# Antibody loops against an ASCH domain-containing protein

The target is an ASCH domain-containing protein from Chlorobiaceae: MDFSEFVLAFHEQIKVGSIFRNPKKGDSTVMSVKNGKVRYKREESNFYISIEVLYQAYSTFIGRKMSTKDLKAYKPEIFDQNGTPPGHGCNTTFLLCVLVEMNLARSIEGKGVSGDPFFVIIDSY

The starting antibody Fv, with heavy chain (HC) and light chain (LC) each numbered sequentially: VH: EVKLQESGPGLVAPSQSLSITCTVSGFSLTDYVVNWVRQPPGKGLEWLGMITALGTTSYNSALKSRLSISKDNSKSQVFLKMNSLQTDDTARYYCARDAPLGYPTGMDYWGQGTSVTVSS VL: DIELTQSPASLAVSLGQRATISCRASKSLSPRSAKLMFWYQQKPGQPPKLLIYLLSNRNSGVPDRFWGSGSGTDFTLNIHPVEEEDAATYYCQHLYNDIYTFGAGTKLEIK

Predicted starting complex, target first:
């Protein structure tokens, strides 16, 4: 889907109060969606990511495997706490959860360890 | 209040380049999309392109090879450049705000436009 | 890319009657893509004004006598009852693959 369709689908399927079980541990809760930015809470911390960034990742990996490692390499300033400037690793699993919730991927796979990071396969339809 | 204002050269010779600046106020370019639209005298509207909050651009397919859109978020300015002008590029050029970033609202605020005439 | 064909090119309507302006897409749009339809009003010497966004929502300050609808390839703007101030040119617009397309416009005259 294109960016504008993705934005419409996001607002239809991801609500304030939506809760995602993170693949390793804990939950992520959508706290607000405004000005095209999502604030979500994980444990006691707030994280921010733009819907446009979620789309850019989706669009780049459409029809392919997308792992947390792939995301850190793709945009370290968003997804990698070791980036320059530093991003947030929580954004990787949040994106995977969002794509599953939106039915753009079936499930999160992988064990979340070196050599077997968490991933999804993004549907091309 | 939300305002957009176009500033351009007025008159341009054929084969030269066009540069137009859109200066915005009342909103941040980090939150909104800005579109460029032109209208030849007595004719309909033609979309030229847009730049998103993150700086991604999209262009009219027929004009893509001649267009470049950029912005300076800190100066609240969006720039349109068009190369290889011909007389049929004579039009009023508008910039318009759009909000697909949060929820697509269409082009809800427009500048008054700037007239560009291409003649020898 | 999507092409939009507006009809008629011009329309004369008596005060108090219904004006119906058609916009046809060059291919059938999915229900979600069909929502990315917009309508603008333009009076001489003025920039366009957004009337309808996302197929059927009126922009702020737009009276209830304007409404949009449609699906697939066929979309309409309706004005009922038509008033003197509605004399203008109307454009449909669609957003597809991050490319906007305008229809050619429909001029409404009051008779």
């Amino acid at each position: 889907m294109d960016f504008s369709e993705f934005v419409l689908a996001f607002h239809e399927q991801i609500k304030v109060g939506s809760i995602f079980r993170n693949p390793k541990k804990g939950d992520s809760t959508v706290m607000s969606v405004k000005n095209g930015k999502v604030r979500y809470k994980r444990e006691e911390s707030n994280f921010y990511i733009s819907i446009e960034v979620l789309y850019q990742a989706y669009s780049t990996f459409i029809g392919r495997k997308m792992s947390t490692k792939d995301l850190k390499a793709y945009k370290p300033e968003i997804f990698d706490q070791n980036g320059t400037p530093p991003g947030h690793g929580c954004n990787t699993t949040f994106l995977l959860c969002v794509l599953v919730e939106m039915n753009l991927a079936r499930s999160i796979e992988g064990k979340g360890v070196s050599g077997d990071p968490f991933f999804v396969i993004i549907d091309s339809y | 209040e939300v305002k957009l204002q176009e500033s351009g050269p007025g008159l341009v010779a054929p084969s030269q380049s066009l540069s137009i600046t859109c200066t915005v106020s009342g909103f941040s370019l980090t939150d909104y999309v800005v579109n460029w639209v032109r209208q030849p005298p007595g004719k309909g509207l033609e979309w030229l392109g847009m730049i998103t909050a993150l700086g991604t651009t999209s262009y009219n397919s027929a004009l893509k090879s001649r267009l470049s859109i950029s912005k300076d978020n800190s100066k609240s300015q969006v720039f349109l450049k068009m190369n290889s002008l011909q007389t049929d590029d004579t039009a009023r050029y508008y910039c318009a705000r759009d909000a697909p970033l949060g929820y697509p609202t269409g082009m809800d605020y427009w500048g008054q436009g700037t007239s560009v005439t291409v003649s020898s | 890319d999507i092409e939009l064909t507006q009809s008629p090119a011009s329309l004369a309507v008596s005060l108090g009657q219904r004006a119906t302006i058609s916009c046809r897409a060059s291919k059938s749009l999915s229900p979600r893509s069909a929502k990315l339809m917009f309508w603008y009003q333009q009076k001489p010497g003025q920039p366009p004004k957004l009337l309808i966004y996302l197929l059927s929502n009126r922009n702020s300050g737009v009276p209830d006598r304007f409404w949009g609808s449609g699906s697939g390839t066929d979309f309409t703007l309706n004005i009922h009852p038509v008033e003197e101030e509605d004399a203008a040119t109307y454009y449909c617009q669609h957003l597809y693959n991050d490319i906007y397309t305008f229809g050619a416009g429909t001029k409404l005259e009051i008779k």

All structures and outcomes here are computed rather than measured, and real binding may differ.

## The light-chain loops

Trial 1. Can we make LC Asp98→Ser, in CDR-L3, without a predicted loss of binding?

Result: Yes, binding should hold steady. The aspartate lies near target Asp2, a like charge, while serine only grazes target Asp2 and Phe3. Removing that apparent repulsion brings no clear benefit, so the starting design remains the reference, the best design so far.

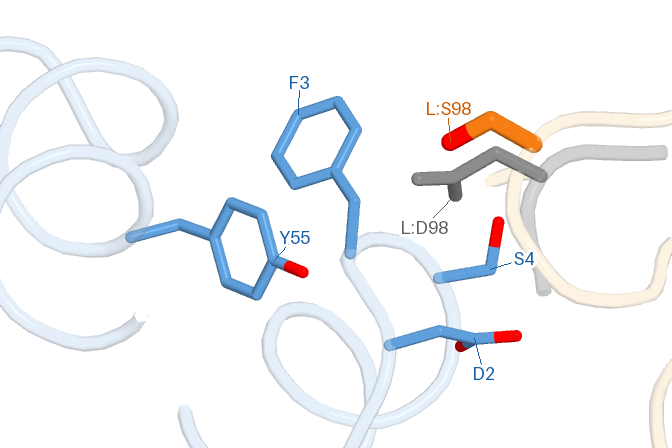
LC Asp98→Ser near target Asp2 and Phe3, with the old side chain gray, the new one orange and target residues blue. Each close-up shows one of several predicted models, with close polar atoms joined by dashes; the text counts only contacts that most of the models share.

Trial 2. Does LC Asp98→Glu give better predicted affinity than the reference has?

Result: No, about equal affinity is expected. The longer acid rests against target Phe3 and no longer sits close to target Asp2, while HC Leu101 loses touch with target Gly36. Position 98 seems tolerant of both substitutions, and neither is kept.

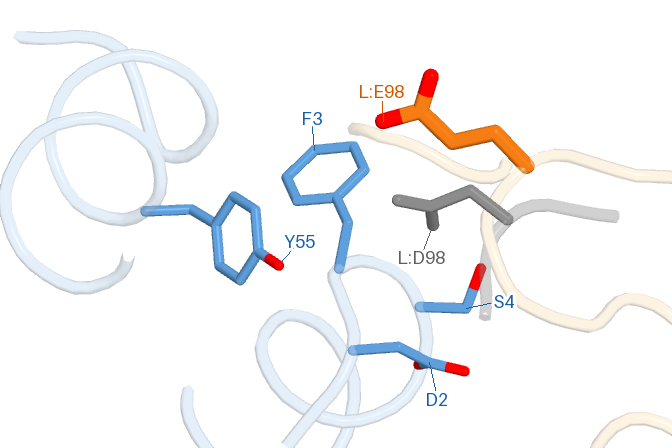
LC Asp98→Glu with target Asp2, Phe3 and Ser4.

Trial 3. Might LC Leu95→Tyr, also in CDR-L3, be expected to bind more poorly?

Result: Yes, much poorer binding is expected. Leucine fits against target Ser4, but with tyrosine the complex cannot be modelled reliably. A broad, rigid ring may be hard to accommodate here, though there are no contacts to confirm it. Leucine stays.

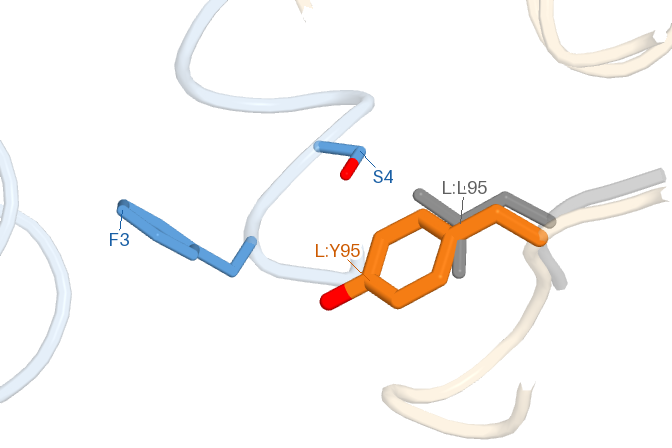
LC Leu95→Tyr with target Phe3 and Ser4.

Trial 4. Would you expect LC Arg32→Ser, in CDR-L1, to destabilise the complex?

Result: Yes, the model suggests a less stable complex. Arginine lies along target Glu5, Leu8 and Ala9 and forms a salt bridge with Glu12 on the same helix. The variant has no dependable placement, plausibly because serine offers neither the reach nor the charge. Arginine stays.

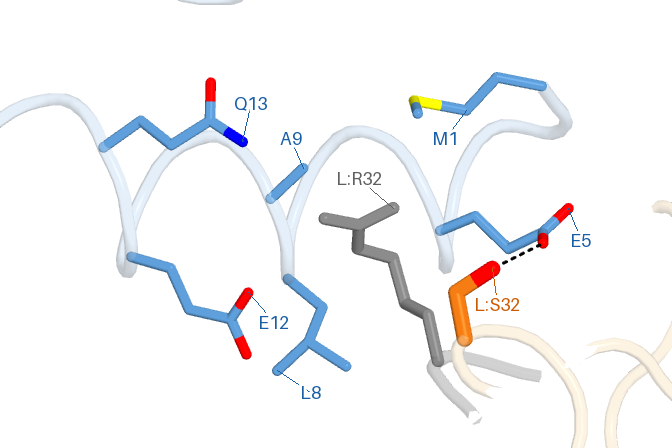
LC Arg32→Ser with target Glu5, Leu8, Ala9 and Glu12.

## CDR-H3 and its partner loops

Trial 5. What is the predicted outcome of HC Gly102→Asp and HC Pro104→Gln, in CDR-H3, together with LC Leu95→Arg?

Result: An improvement in predicted binding. Glycine only brushed target Val7, His11 and Gly36, whereas aspartate settles against target Asn35. Glutamine gives up proline's contact with target Leu8 and finds no lasting partner in this model. Arginine keeps the contact with target Ser4, and its flexible, positive side chain may suit the acidic start of the target chain.

No substitution can be credited alone. All three enter the new reference.

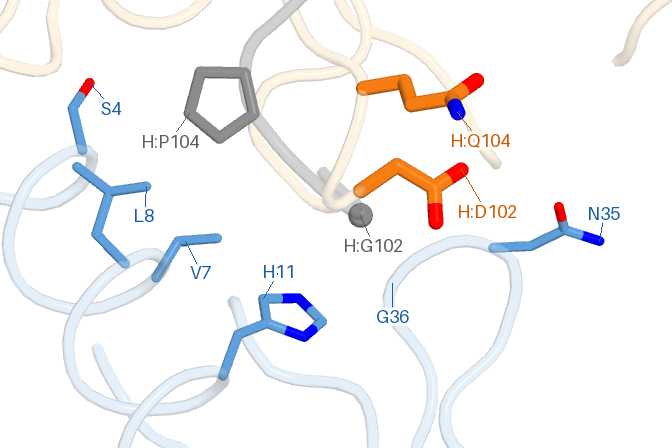
HC Gly102→Asp and HC Pro104→Gln with target Val7, Leu8, His11 and Asn35.

Trial 6. Can we combine HC Thr30→Tyr, HC Thr52→Tyr and HC Pro100→Phe, one in each heavy-chain loop, and expect to preserve binding?

Result: No, binding is predicted to drop. Position 30 in CDR-H1 only skims target Lys37 with either side chain. In CDR-H2, Tyr52 trades threonine's hydrogen bond and packing with target Glu52 for contact with target Phe3. In CDR-H3, Phe100 reaches target Ser4, Val7 and Leu8, where proline had no regular partner.

HC Tyr103 also gains target Leu8, while LC Asp98 moves away from target Asp2 and loses a hydrogen bond to the target Phe3 backbone. The lost bonds may outweigh the new packing, but the causes cannot be separated. The set is discarded.

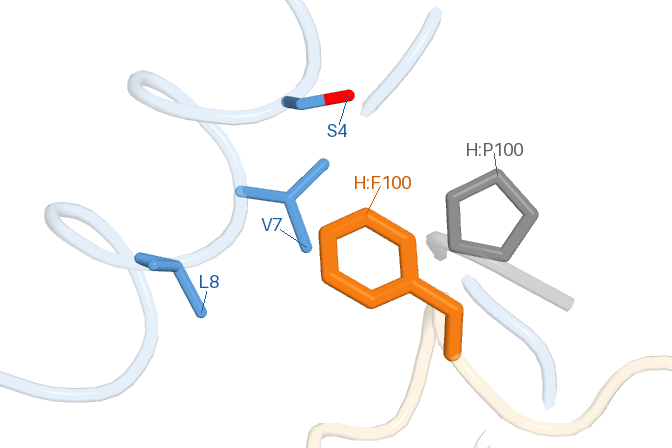
HC Pro100→Phe with target Ser4, Val7 and Leu8.

Trial 7. Does HC Pro100→Leu alone improve on the reference's predicted affinity?

Result: Yes, better affinity is expected. Leucine nestles against target Phe3 and Ser4, engaging a surface that proline left largely unused. A medium-sized nonpolar side chain probably suits this end of the helix, and replacing proline may also free the loop backbone. Leu100 joins the reference.

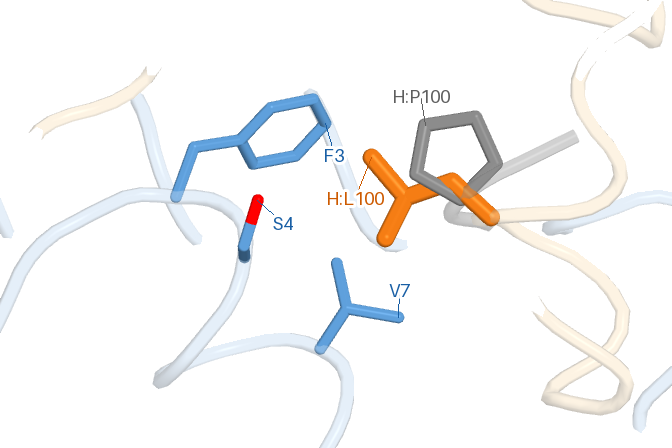
HC Pro100→Leu with target Phe3, Ser4 and Val7.

## The light chain around target Leu8

Trial 8. Might LC Leu36→Phe, in CDR-L1, be expected to bind more poorly?

Result: Yes, poorer binding is expected. The ring keeps leucine's contacts with target Ser4 and Leu8 and adds Glu5. HC Tyr103 gains target Leu8 and Glu12, and LC Arg95 now hydrogen-bonds to target Ser4.

However, LC Arg32 loses both its contact with target Ala9 and its salt bridge to Glu12. The added bulk may displace a neighbour whose interactions matter more than the gains. Leucine is retained.

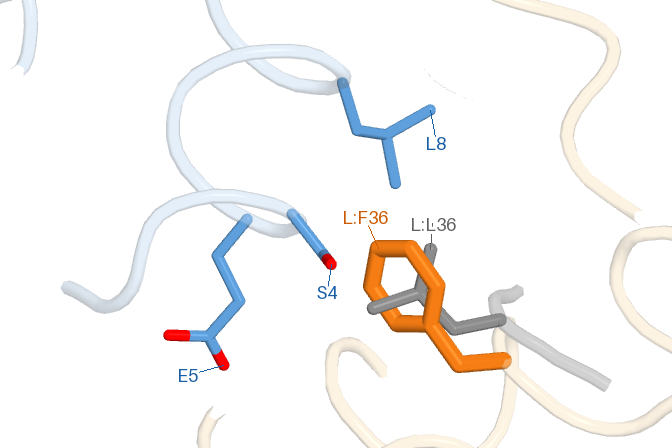
LC Leu36→Phe with target Ser4, Glu5 and Leu8.

Trial 9. Would you expect LC Leu54→Phe, in CDR-L2, to destabilise the complex?

Result: Yes, lower stability is predicted. Both side chains lean on target Leu8, and the only other difference is that LC Asp98 presses against target Asp2. These contacts do not clearly explain the decline. The reference is unchanged.

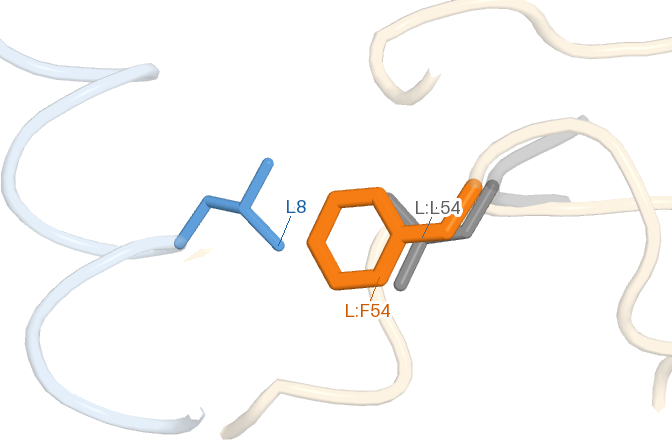
LC Leu54→Phe with target Leu8.

## CDR-H3 and the surrounding interface

Trial 10. What is the predicted outcome of HC Leu100→Tyr?

Result: A reduction in predicted binding. Tyrosine keeps leucine's contacts with target Phe3 and Ser4 and adds hydrogen bonds to the serine's side chain and backbone, so the contacts alone do not account for the loss. Perhaps the ring fits less comfortably, or the bonds fail to repay the cost of taking its hydroxyl out of water. Leu100 stays.

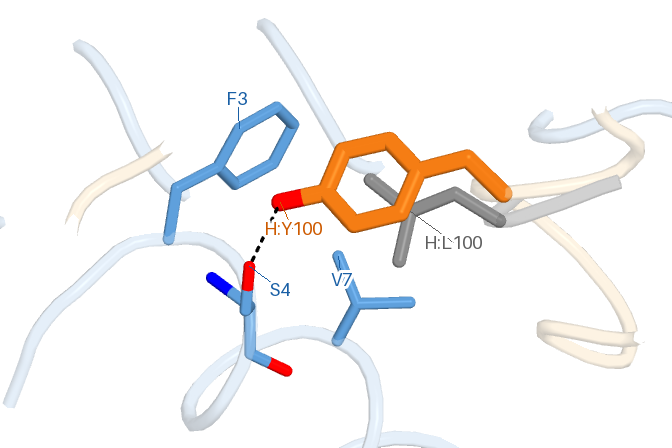
HC Leu100→Tyr with target Phe3, Ser4 and Val7.

Trial 11. Can we introduce HC Asp31→Glu, HC Leu101→Phe and LC Asp98→Pro without a predicted loss of binding?

Result: No, binding is expected to fall. In CDR-H1, Glu31 still touches target Asn35 and adds a hydrogen bond to it, but loses aspartate's salt bridge to target Lys37. HC Thr30 loses its backbone hydrogen bond to that lysine too. In CDR-H3, Phe101 retains the target Phe3 contact and a backbone hydrogen bond with His11, adding Val7, Ile51 and Glu52.

Pro98 escapes the like charge of target Asp2 but forfeits contact with Phe3 and a hydrogen bond to the Ser4 backbone, while LC Asn97 picks up target Phe3. Letting go of Lys37 is one plausible cause among several. None of these is kept.

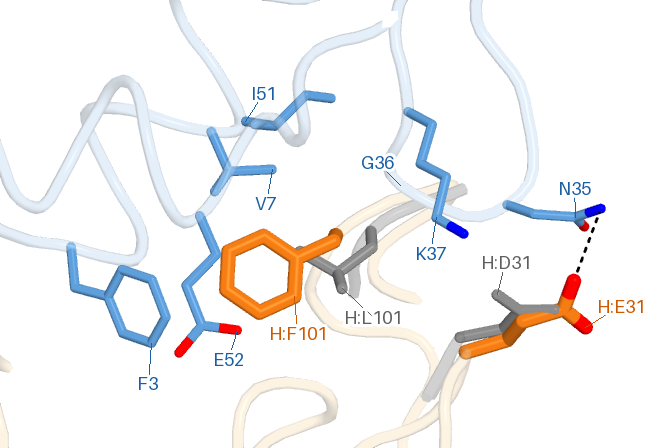
HC Leu101→Phe and HC Asp31→Glu with target Phe3, Val7, Asn35 and Lys37.

Trial 12. Do HC Leu101→Val, LC Leu36→Lys and LC Tyr96→Gln together give better predicted affinity?

Result: No, far poorer affinity is expected. Val101 touches target Phe3 and Gly36 but lacks the backbone hydrogen bond with target His11. Lys36 forms salt bridges with target Asp2 and Glu5 and hydrogen-bonds to Ser4, replacing leucine's packing on Ser4 and Leu8. Position 96 in CDR-L3 remains at the fringe of target Asp2.

LC Lys35 also loses target Leu8, and LC Arg32 loses target Ala9. New charge pairs may be a poor exchange for covering this nonpolar patch, although no substitution is isolated. The reference stands.

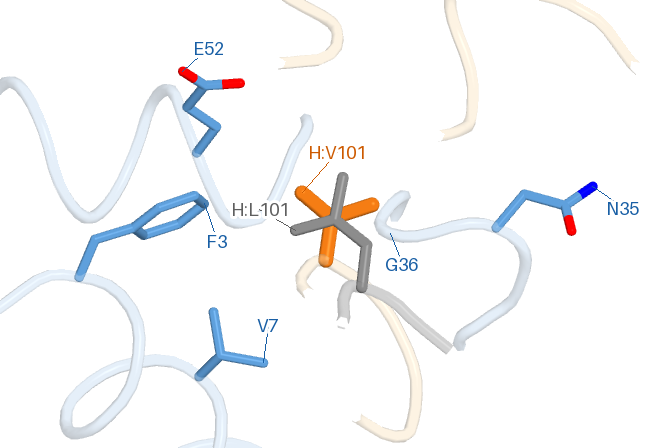
HC Leu101→Val with target Phe3, Val7 and Gly36.

Trial 13. Might HC Tyr32→Arg, HC Leu54→Asn and LC Arg95→His together be expected to bind more poorly?

Result: Yes, poorer binding is expected. In CDR-H1, Arg32 hydrogen-bonds to target Asn35, which tyrosine hardly reached. In CDR-H2, Asn54 keeps leucine's interactions with target Glu52 and adds hydrogen bonds to Ser50 and Glu52, but gives up Val53. His95 still meets target Ser4, and HC Tyr103 gains target Leu8 and Glu12.

Uncovering the valine or losing the arginine's charge at LC 95 could each contribute. The set is not adopted.

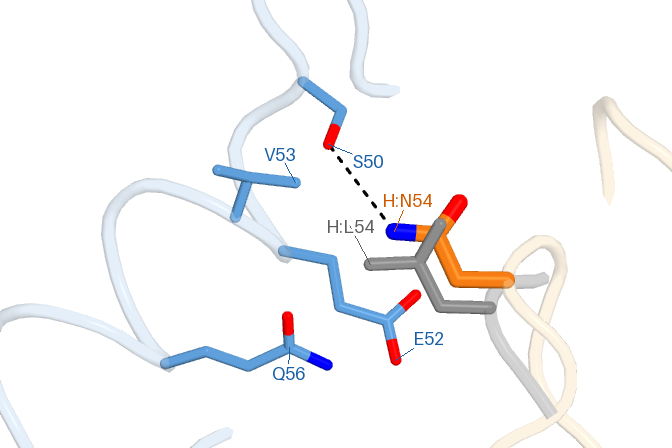
HC Leu54→Asn with target Ser50, Glu52 and Val53.

Trial 14. Would you expect HC Leu101→Lys, LC Leu36→Tyr and LC Arg95→Ser to destabilise the complex?

Result: Yes, a large loss of stability is predicted. In the reference, Leu101 engages target Phe3 and His11, Leu36 covers target Ser4 and Leu8, and Arg95 also meets Ser4. The variant yields no trustworthy arrangement to compare. Charge beside a nonpolar patch, added bulk and a shortened side chain are all possible causes, and all three substitutions are dropped.

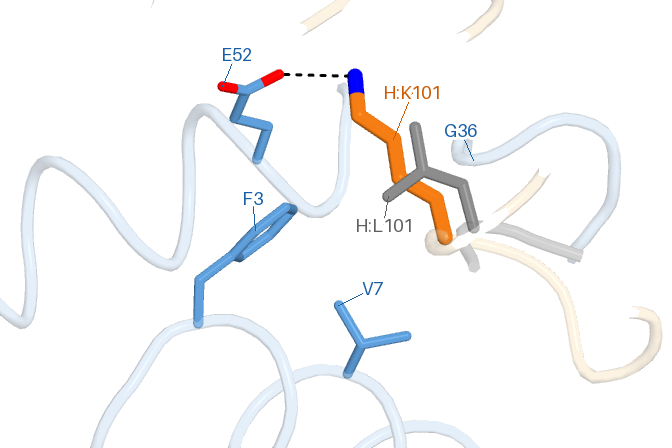
HC Leu101→Lys with target Phe3, Val7, Gly36 and Glu52.

Trial 15. What is the predicted outcome of HC Thr105→Arg, in CDR-H3?

Result: An improvement in predicted binding. Neither side chain makes lasting contact with the target, but HC Leu101 now reaches target Val7. The effect may be indirect, through the shape of the loop or attraction to the target's acidic surface. Arg105 is carried forward.

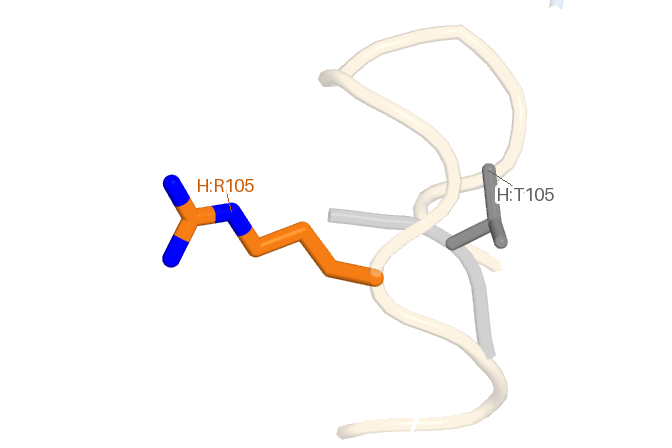
HC Thr105→Arg, with no target residue near enough to be drawn.

## What the target wants

The best design carries HC Pro100→Leu, Gly102→Asp, Pro104→Gln and Thr105→Arg, plus LC Leu95→Arg. Its interface is modelled with confidence, and it is predicted to bind far better than the starting design.

Its sequence is: VH: EVKLQESGPGLVAPSQSLSITCTVSGFSLTDYVVNWVRQPPGKGLEWLGMITALGTTSYNSALKSRLSISKDNSKSQVFLKMNSLQTDDTARYYCARDALLDYQRGMDYWGQGTSVTVSS VL: DIELTQSPASLAVSLGQRATISCRASKSLSPRSAKLMFWYQQKPGQPPKLLIYLLSNRNSGVPDRFWGSGSGTDFTLNIHPVEEEDAATYYCQHRYNDIYTFGAGTKLEIK

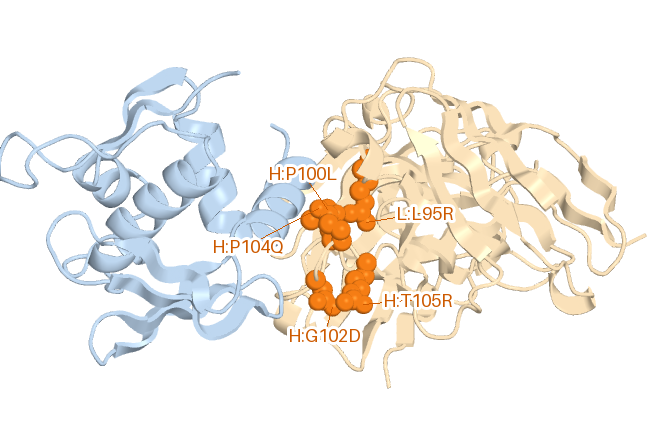
The whole final complex, with the target pale blue, the binder pale orange and side chains that differ from the start as orange spheres.

The predictions favor medium-sized aliphatic side chains on the target's first helix. HC Leu100 and Leu101 cover target Phe3 and Val7, while LC Leu36 and Leu54 cover target Leu8. HC Gln104 also reaches Leu8 in the final model and hydrogen-bonds to the target Ser4 backbone, with the flexible LC Arg95 against that same serine.

Around this core, the models favor keeping complementary polar partners: LC Arg32 and Lys35 for target Glu12, HC Asp31 for target Lys37, and HC Thr52 for target Glu52, with nonpolar HC Leu54 over target Val53. The heavy-chain members of this group are altered only in combinations, so their individual value is less certain. Arginine is favored at HC 105 despite making no steady contact, and LC 98 tolerates serine or glutamate in the starting design.

The predictions argue against aromatic replacements at HC 100 and LC 36, 54 and 95, and against shortening LC Arg32 to serine. Extra hydrogen bonds or salt bridges do not by themselves predict tighter binding, especially when existing packing or charge pairs are given up to make them.